Mutational analysis of a minibinder against a bacterial ribosomal RNA adenine methylase domain protein

The target was a bacterial ribosomal RNA adenine methylase transferase N-terminal domain-containing protein.

Target sequence: MGLSDSQNYINNQQLVNKLLKFVDFESTKTILEIGPGKGIITDVLIKQNKKIIAIEADSKLFSELQKKYANTTNLSLIKADFLKYTTPNEPFTVVSNIPFNITANIIKKITNEQSKLYVAYLIMQKDAVIKFIGAPHAHSPVLSHILNINFEIKLLMDIDKLNYSPRPKFNTAFVSIKKREKPVFDKQKSEQFKDFLVYIFERRKPLIKEALKSVMSNLQVKIILDNLHIPENKEIKKILFTDWVSIFETFASHAPEKSKIKIYGSYKKLLVEQSQLQKINRTRKDT

Starting binder sequence: MKYKLEFPPDGDALDYALALAPYDDLLDAKVDGNTIYLIPNPDDPWGKEALENAKKKGIKVIEID

Folding the sequences together gives this model.
């Protein structure tokens, strides 16, 4: 999966203009573009009287962009792998048609705890968008619920694959990922909620009733599911973020102390395990 | 025996039921608006005490068939 396979260029200026009408250009002074390609979005961004940082990893595209924007004073064009680039240390907005093969890595990077992201406007594969937004249309991974603590994720517009050259196999969508002014939980509750979700999903019990019995009494599970109008046989990956928040608040207020101890550290343990797997995959055995 | 617990308008039946539910003093409970329908465990003296504590808190306790 090379860079050329992941670079589908929008070739419709009218579409770009329509997309950028959704963009809040006023809340930050810095706009970051990841993978500008041939510059169709860049052309609109540089007109916004903002500092534009554009990160391009492809040497050929970078050289072409350097020539194209040689006299553009508000653009900082940087040749880099975005995943290794340090994001701005001031509030910033992302506006990008991102490389499809690294979509999840880009989102993880711009939404991490140290990031100063205010809002990202991304063109992404439609299927990836649905997975991040989640239920009711697709199964929500634990990651989407964790992101929802601090970020509001919205589908802004569908994009037909006919607007690309070369044409991808799939449709895309324009999405906003906006930092909440107030997170759904404070820092302490956020860590408990992440532990709660990770612990439950690791029980490998696909139905909500059986999954919740690991952390609450049978009667508590019955009462809260009845109150939320959730069928006992609903799959955990189809539960809405807002319902998970309500279920967690019941757990936090009323679950036995043994259950609260049981979940402690589940999210941190998961992150350590994933980091160890990444180390193994990056380490090559030479002869 | 089955009981109906009717909470005053400013009461929180759901919170009360969830607080009682982890203990063995109830066989069943269902919350409907500001009312709890519950079945105490007849083998547990705490079930009877829970009903008396509800009365002391101003909750209307009604035995039903």
């Amino acid at each position: 999966m090379g860079l050329s396979d992941s670079q589908n260029y929008i070739n419709n200026q009218q579409l770009v203009n329509k997309l950028l009408k959704f963009v809040d250009f006023e809340s930050t002074k810095t706009i970051l573009e990841i993978g500008p390609g041939k510059g169709i979005i860049t052309d609109v961004l540089i007109k916004q009287n903002k500092k534009i940082i554009a990160i391009e990893a492809d040497s050929k595209l970078f050289s072409e962009l350097q020539k194209k924007y040689a006299n553009t004073t508000n653009l900082s064009l940087i040749k880099a792998d975005f995943l290794k680039y340090t994001t701005p240390n001031e509030p910033f907005t992302v506006v990008s048609n991102i490389p499809f093969n690294i979509t999840a890595n880009i989102i993880k990077k711009i939404t991490n705890e140290q990031s100063k992201l205010y809002v990202a406007y991304l063109i992404m594969q439609k299927d990836a968008v649905i997975k991040f937004i989640g239920a009711p249309h697709a199964h929500s991974p634990v990651l989407s619920h964790i992101l929802n603590i601090n970020f509001e994720i919205k589908l802004l517009m569908d994009i037909d694959k006919l607007n690309y050259s070369p044409r991808p196999k799939f449709n895309t969508a324009f999405v906003s990922i906006k930092k909440r002014e107030k997170p759904v939980f404070d820092k302490q509750k956020s860590e408990q909620f992440k532990d709660f979700l990770v612990y439950i999903f690791e029980r490998r019990k696909p139905l909500i009733k059986e999954a919740l019995k690991s952390v609450m009494s049978n009667l508590q599970v019955k009462i809260i599911l009845d109150n939320l109008h959730i069928p006992e046989n609903k799959e955990i990956k189809k539960i809405l973020f807002t319902d998970w928040v309500s279920i967690f608040e019941t757990f936090a207020s009323h679950a036995p102390e043994k259950s609260k101890i049981k979940i402690y550290g589940s999210y941190k343990k998961l992150l350590v395990e994933q980091s160890q797997l990444q180390k193994i995959n990056r380490t090559r055995k030479d002869t | 025996m089955k009981y109906k617990l009717e909470f005053p308008p400013d009461g929180d039946a759901l919170d009360y039921a969830l607080a009682l539910a982890p203990y063995d003093d109830l066989l069943d409970a269902k919350v409907d608006g500001n009312t709890i329908y519950l079945i105490p465990n007849p083998d547990d003296p705490w079930g009877k005490e829970a009903l008396e504590n509800a009365k002391k808190k101003g909750i209307k306790v009604i035995e039903i068939d």

All structures and outcomes described here were predicted rather than measured, and real binding may differ.

The first round introduced F7L at binder Phe7, a loop residue with no persistent target contact. The variant was predicted to perform on par with the starting design, which was retained. Leu7 also stayed clear of the target, which probably explains why losing the aromatic ring mattered little.

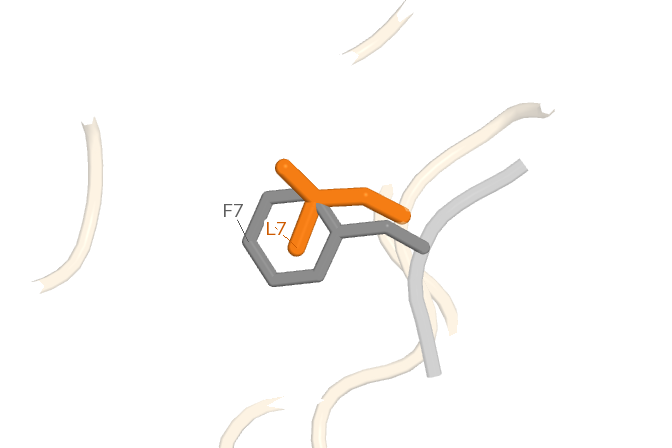
F7L is shown with no target residue close enough to draw; in all close-ups, old side chains are gray, new ones orange and target residues blue. Dashes in these pictures mark polar contacts in a single prediction; some don't hold up in repeat predictions, and the text doesn't count them.

The next round combined A17R/A29Y. Binder Ala17, in the first helix, grazed target Ile223, while Ala29, in the second strand, lay against target Leu219 and formed a backbone hydrogen bond to Lys222. The modelled variant engaged the target less strongly than the best design so far and was dropped. The model could not place it reliably on the target. Either large side chain may have crowded a space that suited alanine, but their effects could not be separated.

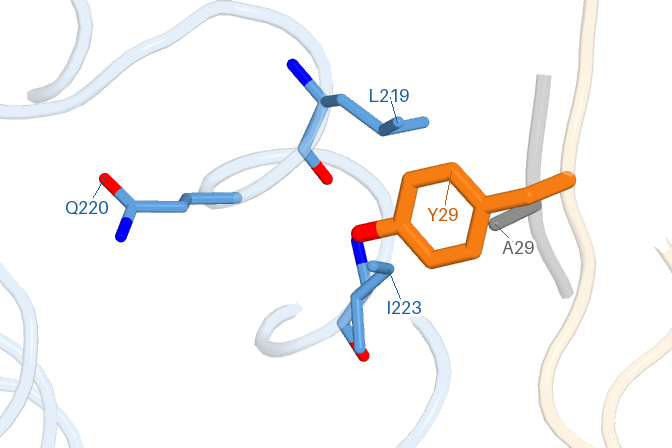
A29Y is shown near target Leu219, Gln220 and Ile223, with the variant superimposed on the earlier design's pose.

A17Q/K30R changed binder Ala17, beside target Ile223, together with Lys30, a second-strand residue that lightly touched target Lys222. In simulations, this variant was predicted to bind less favorably than the best design so far, and it was not kept. Its position on the target was again uncertain. Glutamine added polar bulk near a hydrophobic residue and arginine enlarged a positive group near a lysine, so either could have been responsible.

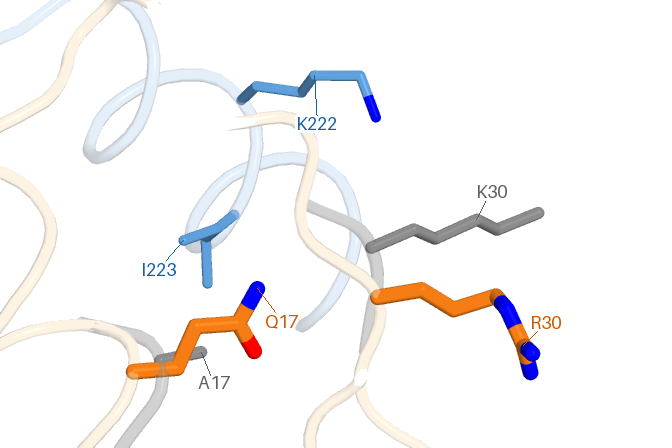
A17Q/K30R is shown with target Lys222 and Ile223.

D10E was then tried at binder Asp10, a loop residue without a stable target contact. Predicted binding held steady, and the starting design remained in place. Glu10 made no lasting contact either, consistent with a slightly longer acidic side chain having little effect away from the interface.

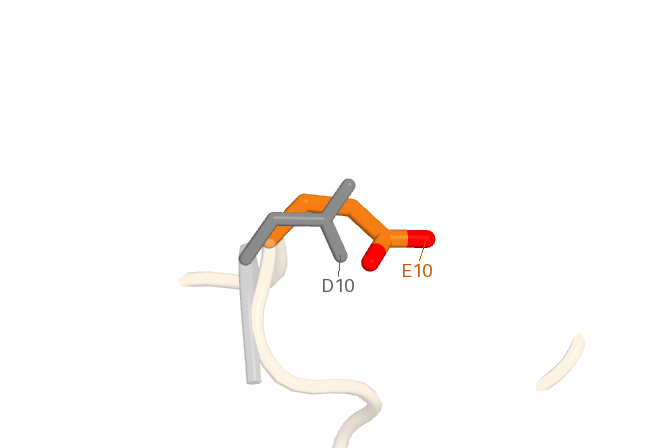
D10E is shown, with no target residue near enough to draw.

K30Q removed the positive charge of binder Lys30, which sat at the edge of target Lys222. Relative to the best design so far, predicted affinity was lowered, and the mutation was discarded. No dependable binding pose emerged. The slight original contact did not explain this result, since removing a charge near another lysine might have been expected to help.

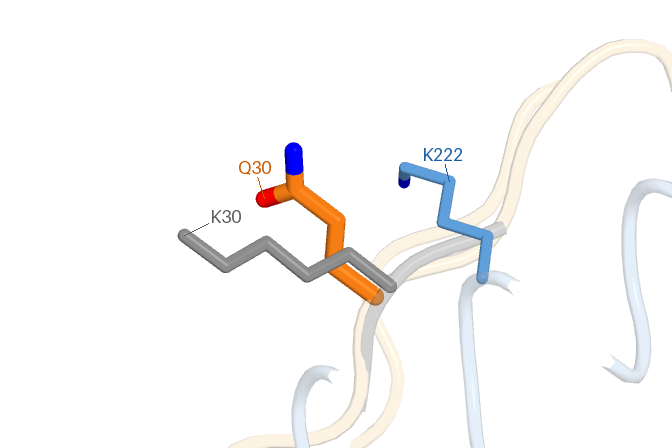
K30Q is shown beside target Lys222.

P22K replaced binder Pro22, a first-helix residue that rested against target Gln220. The variant was predicted to perform far better than the starting design and became the best design so far. Lys22 lay against target His254, Ala255 and Pro256, while the backbone hydrogen bond from binder Ala29 to target Lys222 was lost. The long, flexible lysine probably helped by reaching a patch that proline could not, and removing proline may also have eased the helix.

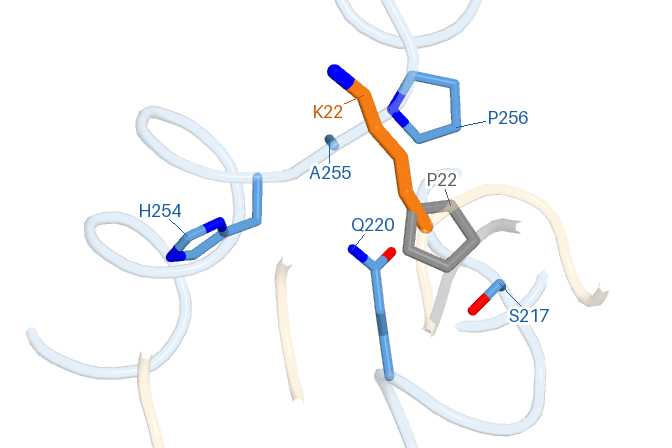
P22K is shown with target Ser217, Gln220, His254, Ala255 and Pro256.

The following round added L18F/L26M to this design. Binder Leu18, in the first helix, contacted target Gln220, Ile223, Thr250 and His254 and made a backbone hydrogen bond to Gln220, while loop residue Leu26 leaned on target Leu219. The modelled variant engaged the target less strongly than the best design so far and was set aside. Phe18 kept the hydrogen bond and reached Ile224 but lost the packing against Gln220, and Met26 only brushed Leu219. A poorer fit of the rigid ring, looser contact from methionine, or both could account for the decline.

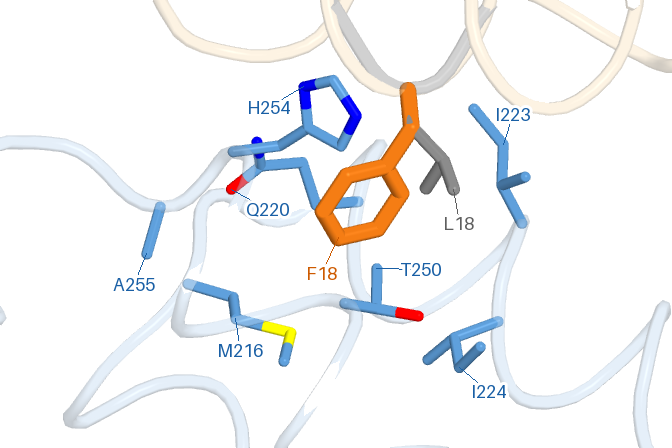
L18F is shown among target Met216, Gln220, Ile223, Ile224, Thr250, His254 and Ala255.

K22L altered binder Lys22, which spanned target His254, Ala255 and Pro256. In simulations, the variant was predicted to bind far less favorably than the best design so far, so lysine was kept. Leu22 touched only Pro256, and the return of the binder Ala29 hydrogen bond to target Lys222 did not compensate. Together with the proline result, this suggested that the position needed reach, and perhaps a positive charge, more than hydrophobicity.

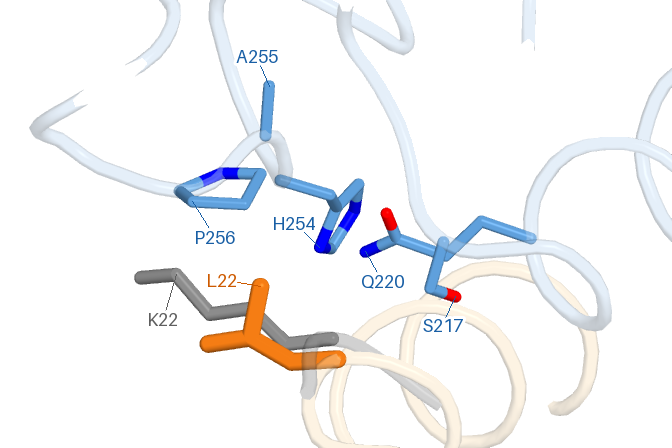
K22L is shown with target Ser217, Gln220, His254, Ala255 and Pro256.

D15R was tried at binder Asp15, a first-helix residue hydrogen bonded to target His254. Predicted binding dropped, and the mutation was rejected. Arg15 made only marginal contact with the histidine. The short carboxylate could accept a hydrogen bond from the ring, an arrangement that a long, positively charged donor probably could not reproduce.

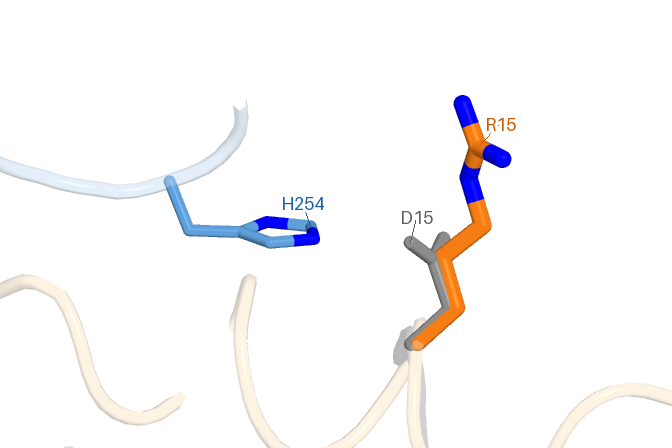
D15R is shown beside target His254.

A21L enlarged binder Ala21, a first-helix residue that sat against target Leu219 and Gln220 and formed a backbone hydrogen bond to Ser217. Predicted affinity fell below that of the best design so far, and alanine was retained. Leu21 kept the hydrogen bond and the Leu219 contact but exchanged Gln220 for Ile223. Binder Asp24 and Val31 gained contacts with target Asn218 and Ile223, respectively, and the Ala29 hydrogen bond returned, but binder Lys22 lost target His254. The added bulk appeared to shift the binder, at a cost that the new contacts did not repay.

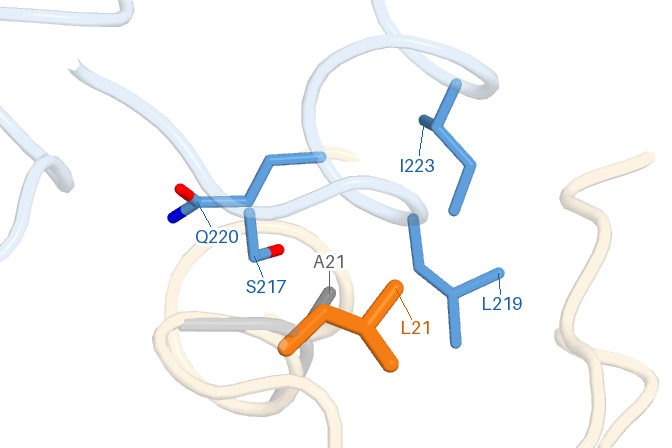
A21L is shown with target Ser217, Leu219, Gln220 and Ile223.

L26E placed a charge at binder Leu26, the loop residue covering target Leu219. The variant was predicted to perform worse than the best design so far and was not carried forward. Glu26 made no sustained target contact, and neighboring binder Leu27 met Leu219 instead. A carboxylate was probably a poor partner for this hydrophobic side chain, and Leu27 an incomplete substitute.

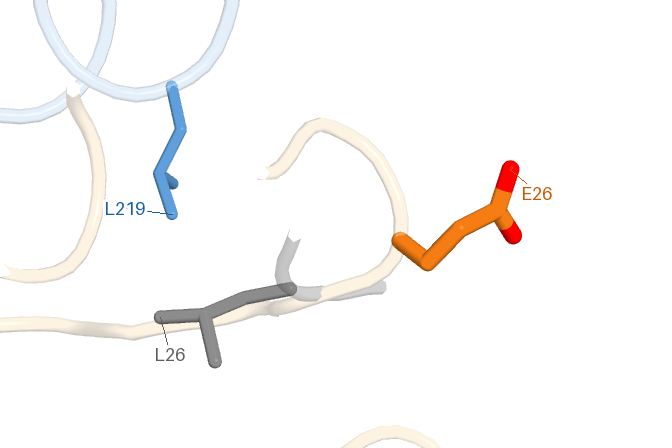
L26E is shown near target Leu219.

D25A/D44N neutralized binder Asp25 and Asp44, two loop residues with no consistent target contact. The modelled variant engaged the target more strongly than the best design so far and replaced it, with both mutations joining P22K. Neither new residue formed a lasting contact, so the interface offered no direct explanation. Reduced negative charge or altered loop conformations may have contributed, and neither mutation was tested alone.

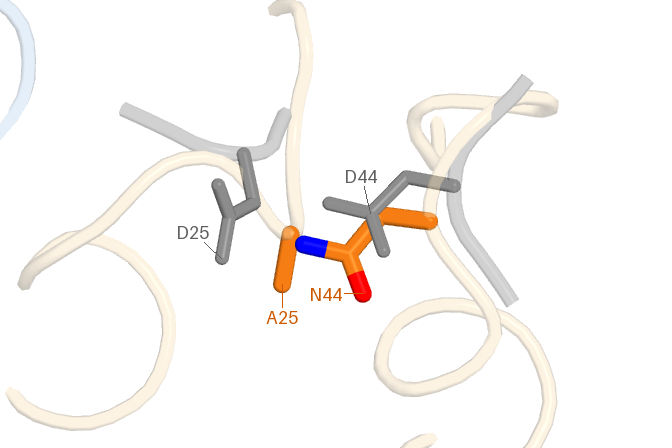
D25A/D44N is shown, with no target residue within drawing range.

P9S changed binder Pro9, another loop residue that did not regularly meet the target. In simulations, the variant was predicted to bind about as favorably as the best design so far, which was left unchanged. Ser9 remained off the interface, although binder Asp15 gained a packing contact with target His254. The rigidity of proline appeared to matter little here.

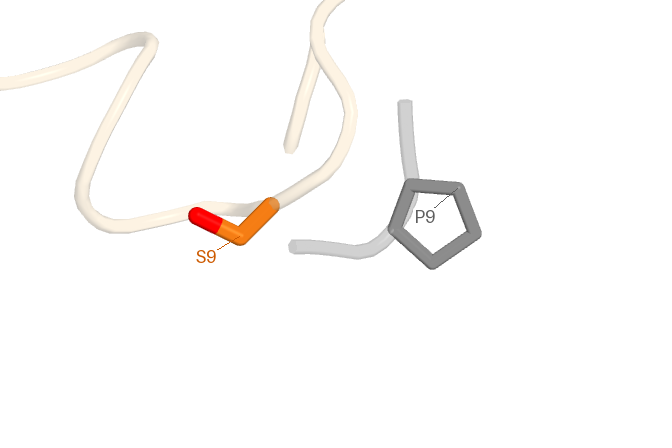
P9S is shown with the previous binder superimposed on the new pose and no target residue close enough to draw.

A17S/A19K was tried at two first-helix alanines of the binder, of which Ala17 skimmed target Ile223 and Ala19 skimmed target His254. Predicted binding dropped, and the pair was discarded. Ser17 still only grazed Ile223, and Lys19 settled against His254, while binder Tyr23 lost its contact with target Pro256. The new lysine may have disturbed the neighboring contacts, or serine may have weakened the helix, but the round did not distinguish these explanations.

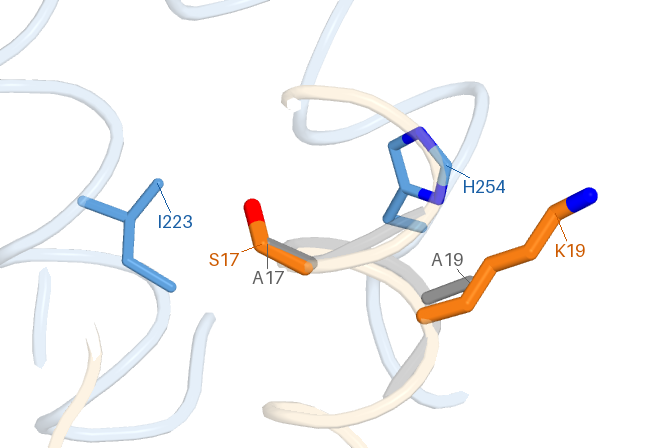
A17S/A19K is shown with target Ile223 and His254.

The best design overall carried P22K/D25A/D44N. It was predicted to bind far better than the starting design, and its interface was modelled with confidence.

Final binder sequence: MKYKLEFPPDGDALDYALALAKYDALLDAKVDGNTIYLIPNPDNPWGKEALENAKKKGIKVIEID

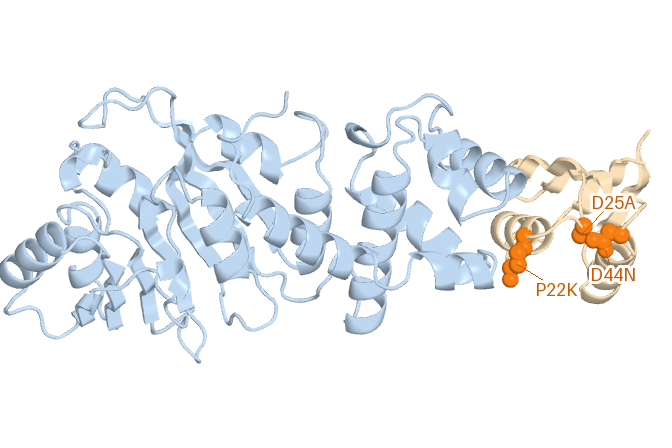
The final complex is shown with the target in pale blue, the binder in pale orange and the side chains that differ from the start as orange spheres.

Overall, the predictions favored an interface carried by the binder's first helix. Its main features were a leucine at position 18 against target Gln220, Ile223, Thr250 and His254, a short hydrogen-bond acceptor at 15 for His254, a small residue at 21, and above all a lysine at 22 reaching His254, Ala255 and Pro256. Hydrophobic binder Leu26 and Ala29 covered target Leu219. Binder Leu14 against target Asn227, Tyr23 against Pro256 and the Asp28 salt bridge to Lys222 completed the interface, although these three were never varied. The predictions disfavored shorter nonpolar residues at binder position 22, leucine's bulk at 21, arginine at 15, glutamate at 26 and glutamine at 30. Changes at 17, 18, 19 and 29 were unfavorable only as parts of pairs and warranted caution. Away from the interface, the substitutions at 7, 9 and 10 were neutral, whereas removing the acidic charges at 25 and 44 together was favored.